# Nanobody mutations against a BLUF domain-containing protein

The nanobody covered a patch of helices and loops on a BLUF domain-containing protein from Gammaproteobacteria. On this surface, hydrophobic side chains lay among charged ones.

Target sequence: MYLTRIIYCSELASEANKDFIINEDIISNILAVSRRNNAINNISGMLLYSGNYFLQCLEGSRLDVNKTYNRILLDPRHNNAILLEYGEIIQRDFSAWNMGYAGGIDIKEIIQAYSVGSDFSPYYMSGKSALNLLKALKNVAS

Starting nanobody: DVQLVESGGGLVQPGGSLRLSCAASESSIEDYAMAWYRQGPGEQRELVAVIYQDGYPSYADSVKGRFTISRDNAKNMVYLLMSNLRPEDTAVYYCNRYRGGPWGQGTQVTVSS

Here is the predicted structure of the unmutated complex.
Amino acid sequence: MYLTRIIYCSELASEANKDFIINEDIISNILAVSRRNNAINNISGMLLYSGNYFLQCLEGSRLDVNKTYNRILLDPRHNNAILLEYGEIIQRDFSAWNMGYAGGIDIKEIIQAYSVGSDFSPYYMSGKSALNLLKALKNVAS
Amino acid sequence: DVQLVESGGGLVQPGGSLRLSCAASESSIEDYAMAWYRQGPGEQRELVAVIYQDGYPSYADSVKGRFTISRDNAKNMVYLLMSNLRPEDTAVYYCNRYRGGPWGQGTQVTVSS
């Protein structure tokens, strides 16, 4: 068995946010579908949304993680996806969730501990820093 | 390459309803956001509605509350239910992947007394 982890970041697409009004439930719909699909494919992970940026970890079989990531890349609600980590793991870190979620104001201080500047910018994070941020969010994840 | 065929258009009175269908073949639509567009006489083609991979819909302001986009991935179909139609909804309606191409022939909707 080959367990694989990916960590990637991306940003909310401007057209989805500005020109074609998306109601405020966009994140909650993404989570509901992700949780159902991940349960079927034995994927665990964590999603952070802050400052119009996404940071996400996926864990599972090599095949299912790659298929899931390819589907995510086709979603036009985000752009500029950058892979921060891809590799073999021995053990899952997020096994409690088909997709854990952290967002909103209560996580700001946790995010600041991993930010270079005053703003959250996952594009400048190492894979190791991104993983440690996502692990720190376990206590506040839903 | 996906092939898309639109149908269900016709002549309808103001306030009426129509259901447009988009049949996809050659490729599955399940991994793609799908959309309906329309082009009125002498106008540019405009986005009407999008349905994302997870079934989440989005609408242009001009049709919000009157049109409903849906998808059936098992049948490889996309639908547009149009209600309370107005003369300004008169156009050729096209189905495609969101920001995709090439375009099919479309289906004509005419709203007239």

All structures and binding outcomes here came from computation, and none was measured. Residues are numbered sequentially along each chain, not by an antibody scheme.

At the start, binder L47, V50 and S58 gathered around target F20, while binder A33, Y52 and Y98 met target P76. Binder D31, D54 and R99 formed salt bridges with target R71, R77 and E15, respectively. Each round mutated the template, meaning the best design so far.

## Round 1: D54Q

The D54Q variant was predicted to bind far worse than the template. In CDR2, D54 had rested against target V33 and paired with target R77. With glutamine, the binder could not be placed reliably, which suggested that the negative charge mattered.

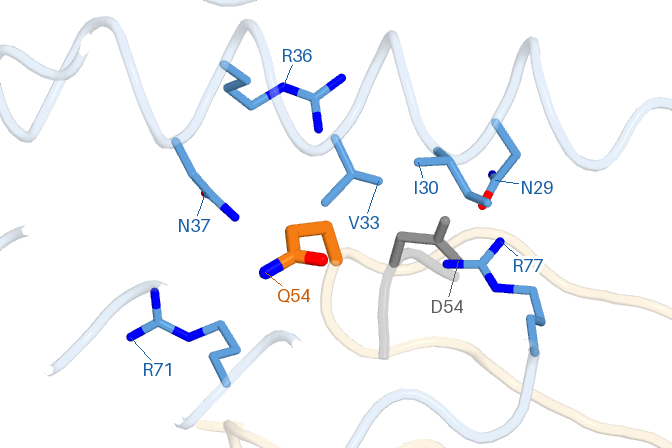
D54Q, with the old side chain in gray, the new one in orange and target residues, including V33 and R77, in blue. The close-ups each come from a single predicted structure, whose polar contacts are dashed; the discussion ignores those that don't recur across predictions.

## Round 2: S58I

For S58I, predicted binding was down. Serine and isoleucine at this CDR2 position both touched target F20, so the added hydrophobic bulk found no new partner. The contacts did not explain the decline.

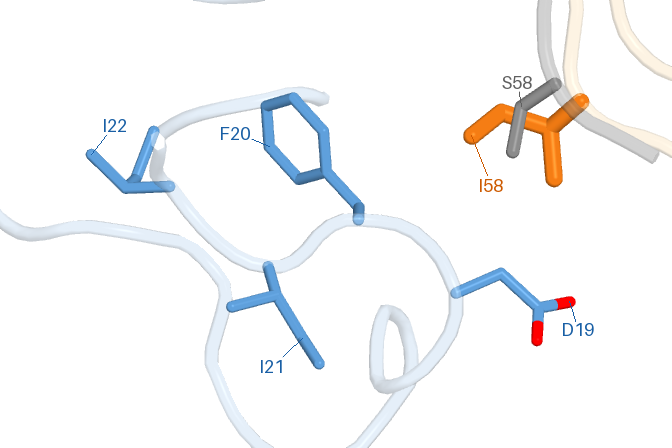
S58I beside target D19, F20, I21 and I22.

## Round 3: D31N, Y32F, D54E, Y59F

With D31N, Y32F, D54E and Y59F, modelled binding was about level, and the template stayed. In CDR1, N31 touched target R71 and L74 but lacked the salt bridge, while F32 still met target L74. E54 kept the bridge to target R77 but approached the like-charged target D75, and position 59 still only grazed target F20. Binder L47, Y98 and R99 gained contacts with target D19, so gains and losses may have cancelled.

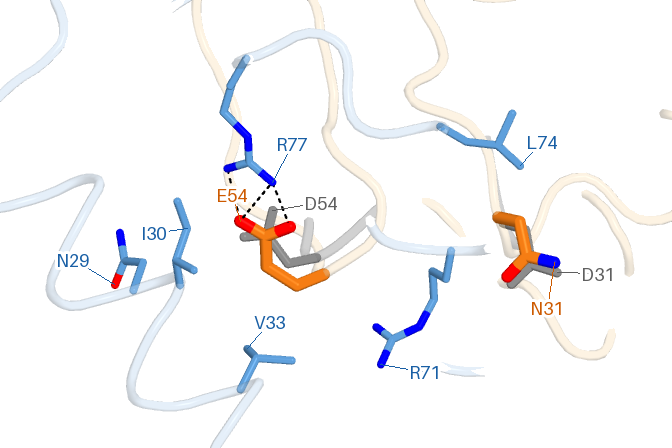
D54E and D31N with target V33, R71, L74 and R77.

## Round 4: R99A

R99A made the nanobody bind about the same in the prediction and was not kept. Alanine gave up the CDR3 salt bridge to target E15 and found no lasting contact, suggesting that this bridge contributed little.

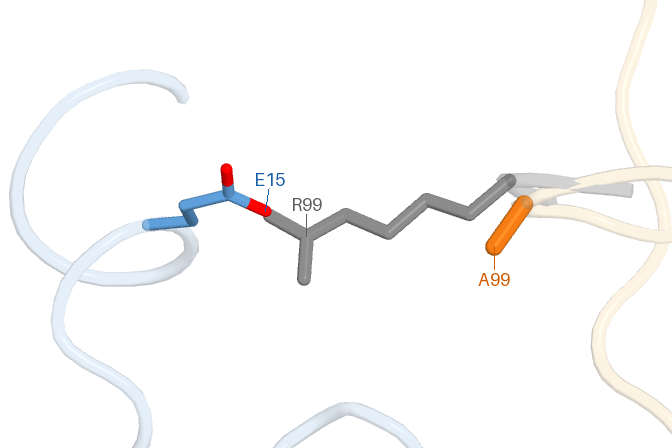
R99A beside target E15.

## Round 5: Y52W

Grafting Y52W onto the template improved its predicted grip, and the variant became the template. In CDR2, tyrosine had lain against target P76 and R77. The larger tryptophan kept both and reached target F20, plausibly helping by spanning two loops. Elsewhere, binder L47 met target D19, while Y98 touched target A16 and hydrogen-bonded to target D19.

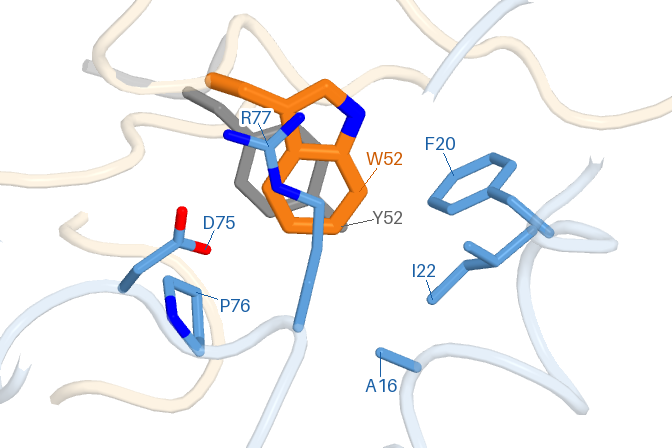
Y52W among target F20, P76 and R77.

## Round 6: V50S, D54Q, Y59Q, R99P

The variant with V50S, D54Q, Y59Q and R99P looked far worse than the template in the model, with no dependable bound arrangement. Binder V50 had touched target F20, Y59 had grazed it, and D54 and R99 had made salt bridges. D54Q might have sufficed, given round 1, but the effects were not separated.

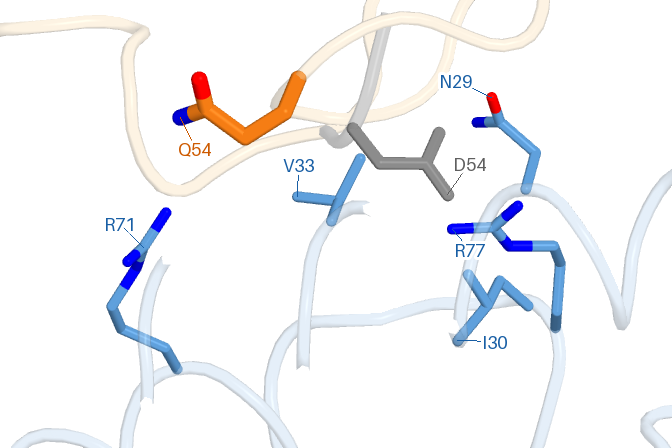
D54Q laid onto the template's pose, near target V33 and R77.

## Round 7: W52G, Y56W, Y98R, R99S

For W52G, Y56W, Y98R and R99S, predicted binding was sharply down, and the binder's placement was uncertain. Glycine removed the ring spanning target F20, P76 and R77. The tyrosines facing target I26 and N29 (Y56) and target A16, D19 and P76 (Y98) changed too, so disrupted aromatic packing was a plausible cause.

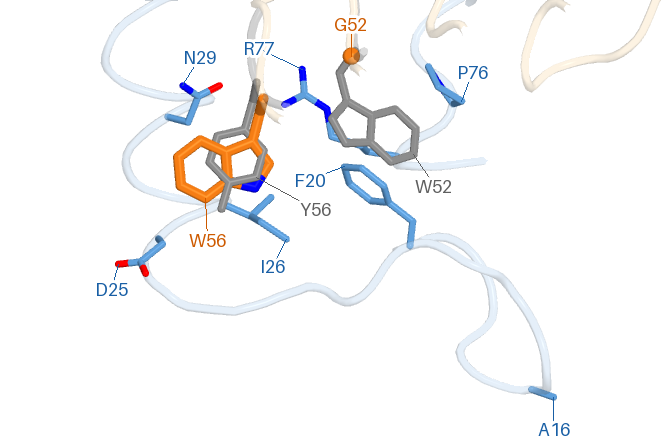
Y56W and W52G with target F20, I26, N29, P76 and R77.

## Round 8: D31Y, S58Y, Y59S, Y98F

With D31Y, S58Y, Y59S and Y98F, computed binding fell far below the template's. The mutations removed the charge paired with target R71 and the tyrosine that hydrogen-bonded to target D19, and added bulk beside target F20. No convincing complex emerged to show which mattered.

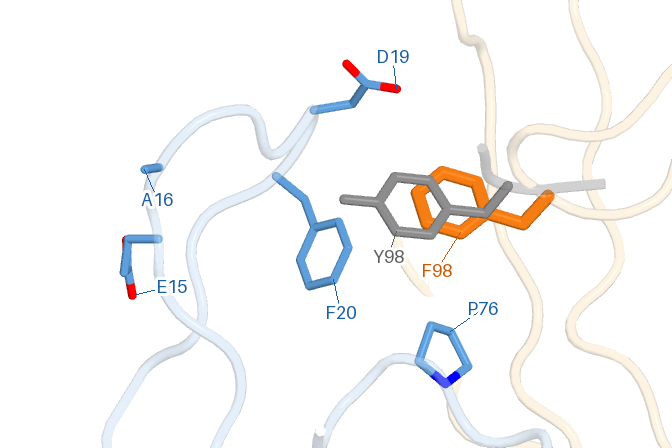
Y98F near target A16, D19 and P76.

## Round 9: S58R

S58R made the nanobody bind far worse in the prediction. Serine had sat against target F20, whereas the arginine variant had no trustworthy placement. The long, charged side chain may have fitted poorly among this template's neighboring residues.

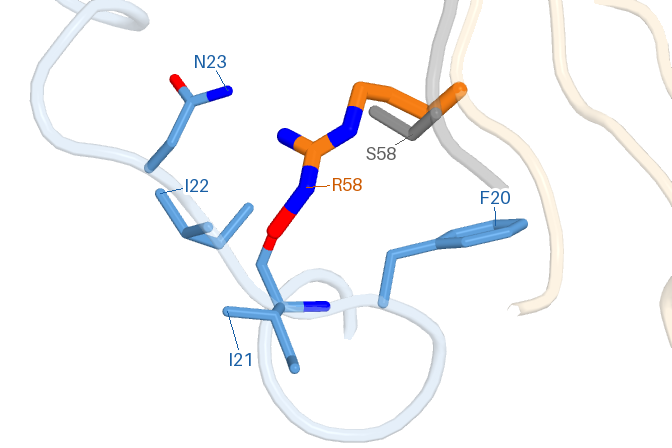
S58R beside target F20, I21, I22 and N23.

## Round 10: D54E

Adding D54E tightened the predicted grip, and it joined W52 in the template. Glutamate retained the contact with target V33 and the bridge to target R77, and also reached target I30. Its extra methylene apparently improved the fit enough to outweigh the nearby negative charge of target D75.

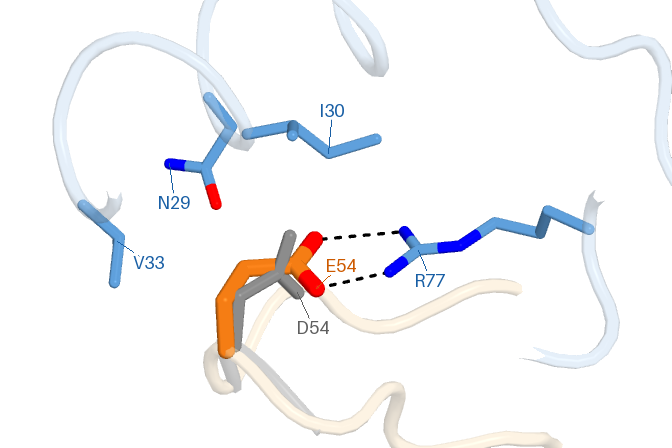
D54E with target N29, I30, V33 and R77.

## Round 11: V50I, W52Y, S58R, Y98M

The variant with V50I, W52Y, S58R and Y98M was predicted to be a better binder and became the template. Where serine had simply touched target F20, R58 also reached target I26 and hydrogen-bonded to the backbone of target D19 and I21. Arginine suits such a loop because it can donate to several exposed carbonyls.

I50 stayed against target F20, while Y52 let go of it. M98 kept only target P76. Framework A60 gained target F20, and D61 made a backbone hydrogen bond with target D19 despite their like charges, while binder Q53 lost its bond to target L74.

Since S58R alone had fared badly, its value seemed to depend on context. Smaller residues at 52 or 98 may have let the loop settle differently, but no mutation was isolated.

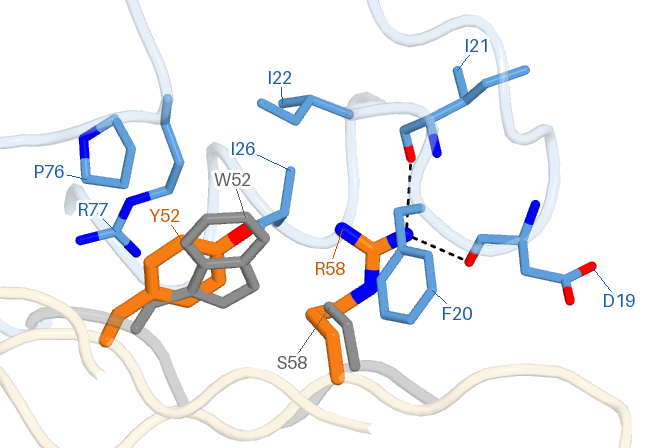
W52Y and S58R with target D19, F20, I21, I26, P76 and R77.

## Round 12: I50V, Q53M, R58S, G101A

For I50V, Q53M, R58S and G101A, expected binding was down. V50 lost target F20. S58 hydrogen-bonded to that residue's backbone, but the bonds from binder R58 and D61 were gone. M53 settled against target D75 and P76, and position 101 still had no steady partner. A weaker hold on the target's F20 loop was the likely cost.

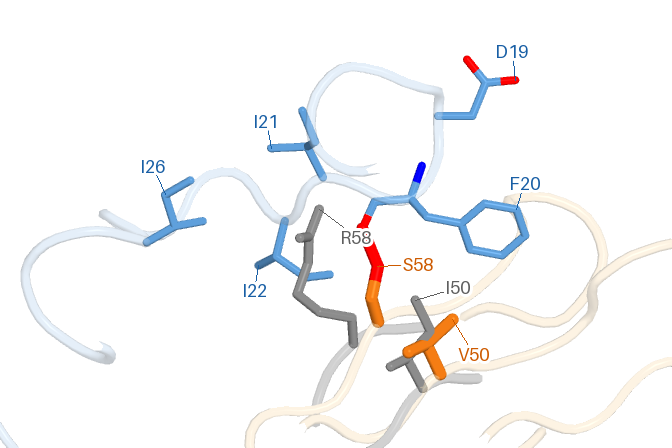
R58S and I50V with target D19, F20, I21 and I26.

## Round 13: I50V, Y52L, E54D, R58S

With I50V, Y52L, E54D and R58S, modelled binding dropped steeply. V50 and S58 touched target F20 and I21, and L52 still met target P76 and R77. However, D54 made no bridge to target R77 here, and the hydrogen bonds from binder R58 and D61 disappeared. Packing alone apparently could not replace those polar links.

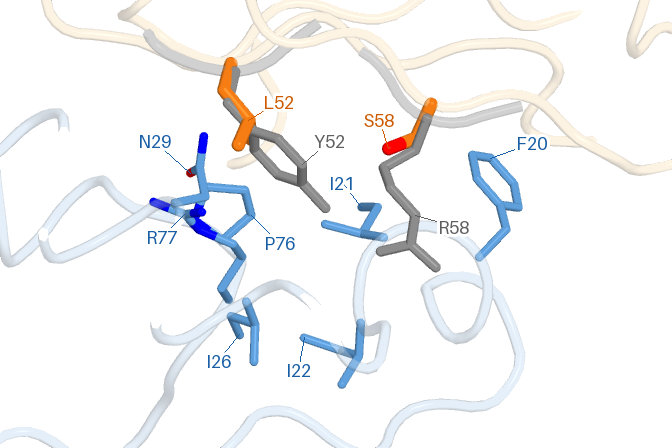
R58S and Y52L with target F20, I21, P76 and R77.

## Round 14: Y56R

Y56R made the nanobody bind worse in the prediction. At this CDR2 position, arginine kept tyrosine's contact with target N29 and added a hydrogen bond to it. Yet binder R58 and D61 lost their hydrogen bonds to the target's F20 loop, suggesting that a local gain had unsettled a more valuable site.

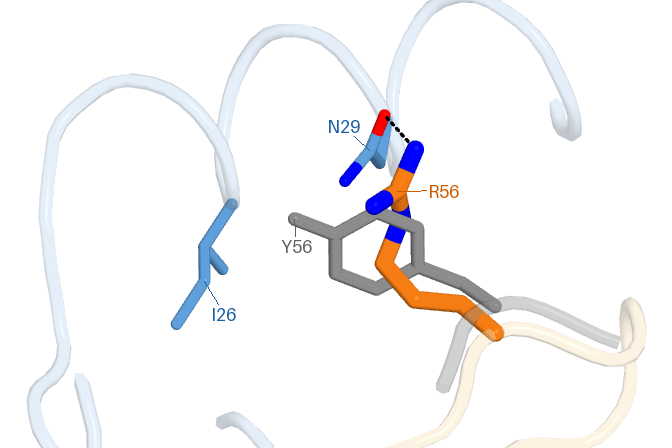
Y56R beside target I26 and N29.

## Round 15: Y52H, E54D, R58M, Y59S

Grafting Y52H, E54D, R58M and Y59S onto the template greatly loosened its predicted grip, leaving no reliable complex. Methionine could not reproduce arginine's side-chain hydrogen bonds to the target backbone, and both residues facing target R77 became shorter. Any of these might have contributed.

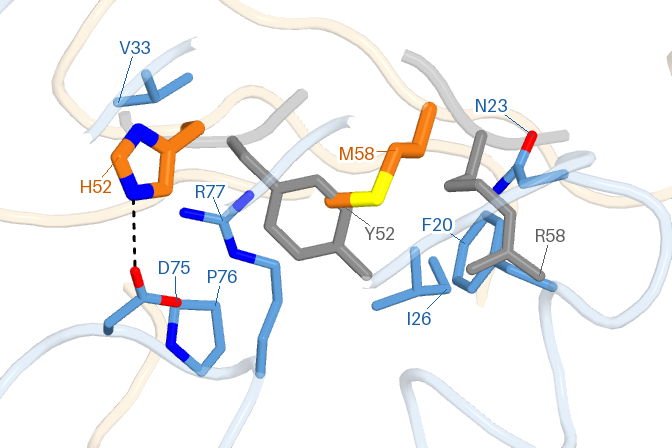
R58M and Y52H with target F20, I26, P76 and R77.

## The resulting design: V50I, D54E, S58R, Y98M

The round 11 variant was the overall best, with a confidently modelled interface and far better predicted binding than the start. In its final model, binder R99 hydrogen-bonded to target N79 and to the backbone of target L73, D75 and H78.

Final sequence: DVQLVESGGGLVQPGGSLRLSCAASESSIEDYAMAWYRQGPGEQRELVAIIYQEGYPRYADSVKGRFTISRDNAKNMVYLLMSNLRPEDTAVYYCNRMRGGPWGQGTQVTVSS

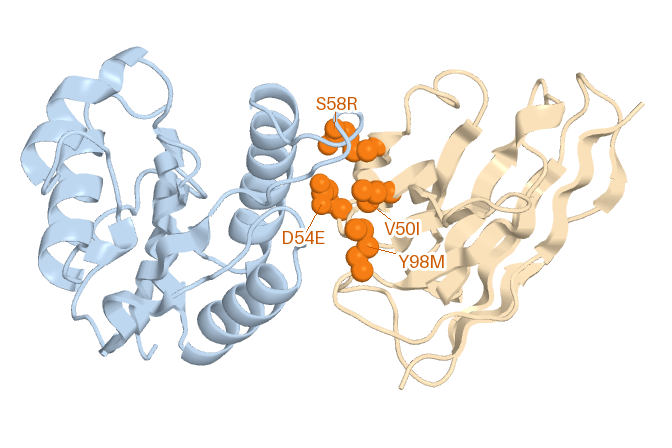
The whole complex, with the target in pale blue, the binder in pale orange and side chains differing from the start as orange spheres.

## What the target wanted from a binder

The predictions favored an interface carried by CDR2. Position 54 called for an acid facing target R77, preferably glutamate. Position 52 suited a large aromatic against target P76 and R77: tryptophan won as a single mutation, although the best combination used tyrosine. At the target's F20 loop, that combination placed hydrophobic I50 and backbone-binding R58, with M98 against target P76, so these residues were best treated as a set. Tyrosine was preferred to arginine at 56, while the early bridge from binder R99 to target E15 appeared dispensable.

The predictions disfavored neutralizing position 54, stripping several aromatics at once, enlarging position 58 in isolation, and gaining a local contact at the expense of hydrogen bonds to the backbone of target D19 and I21.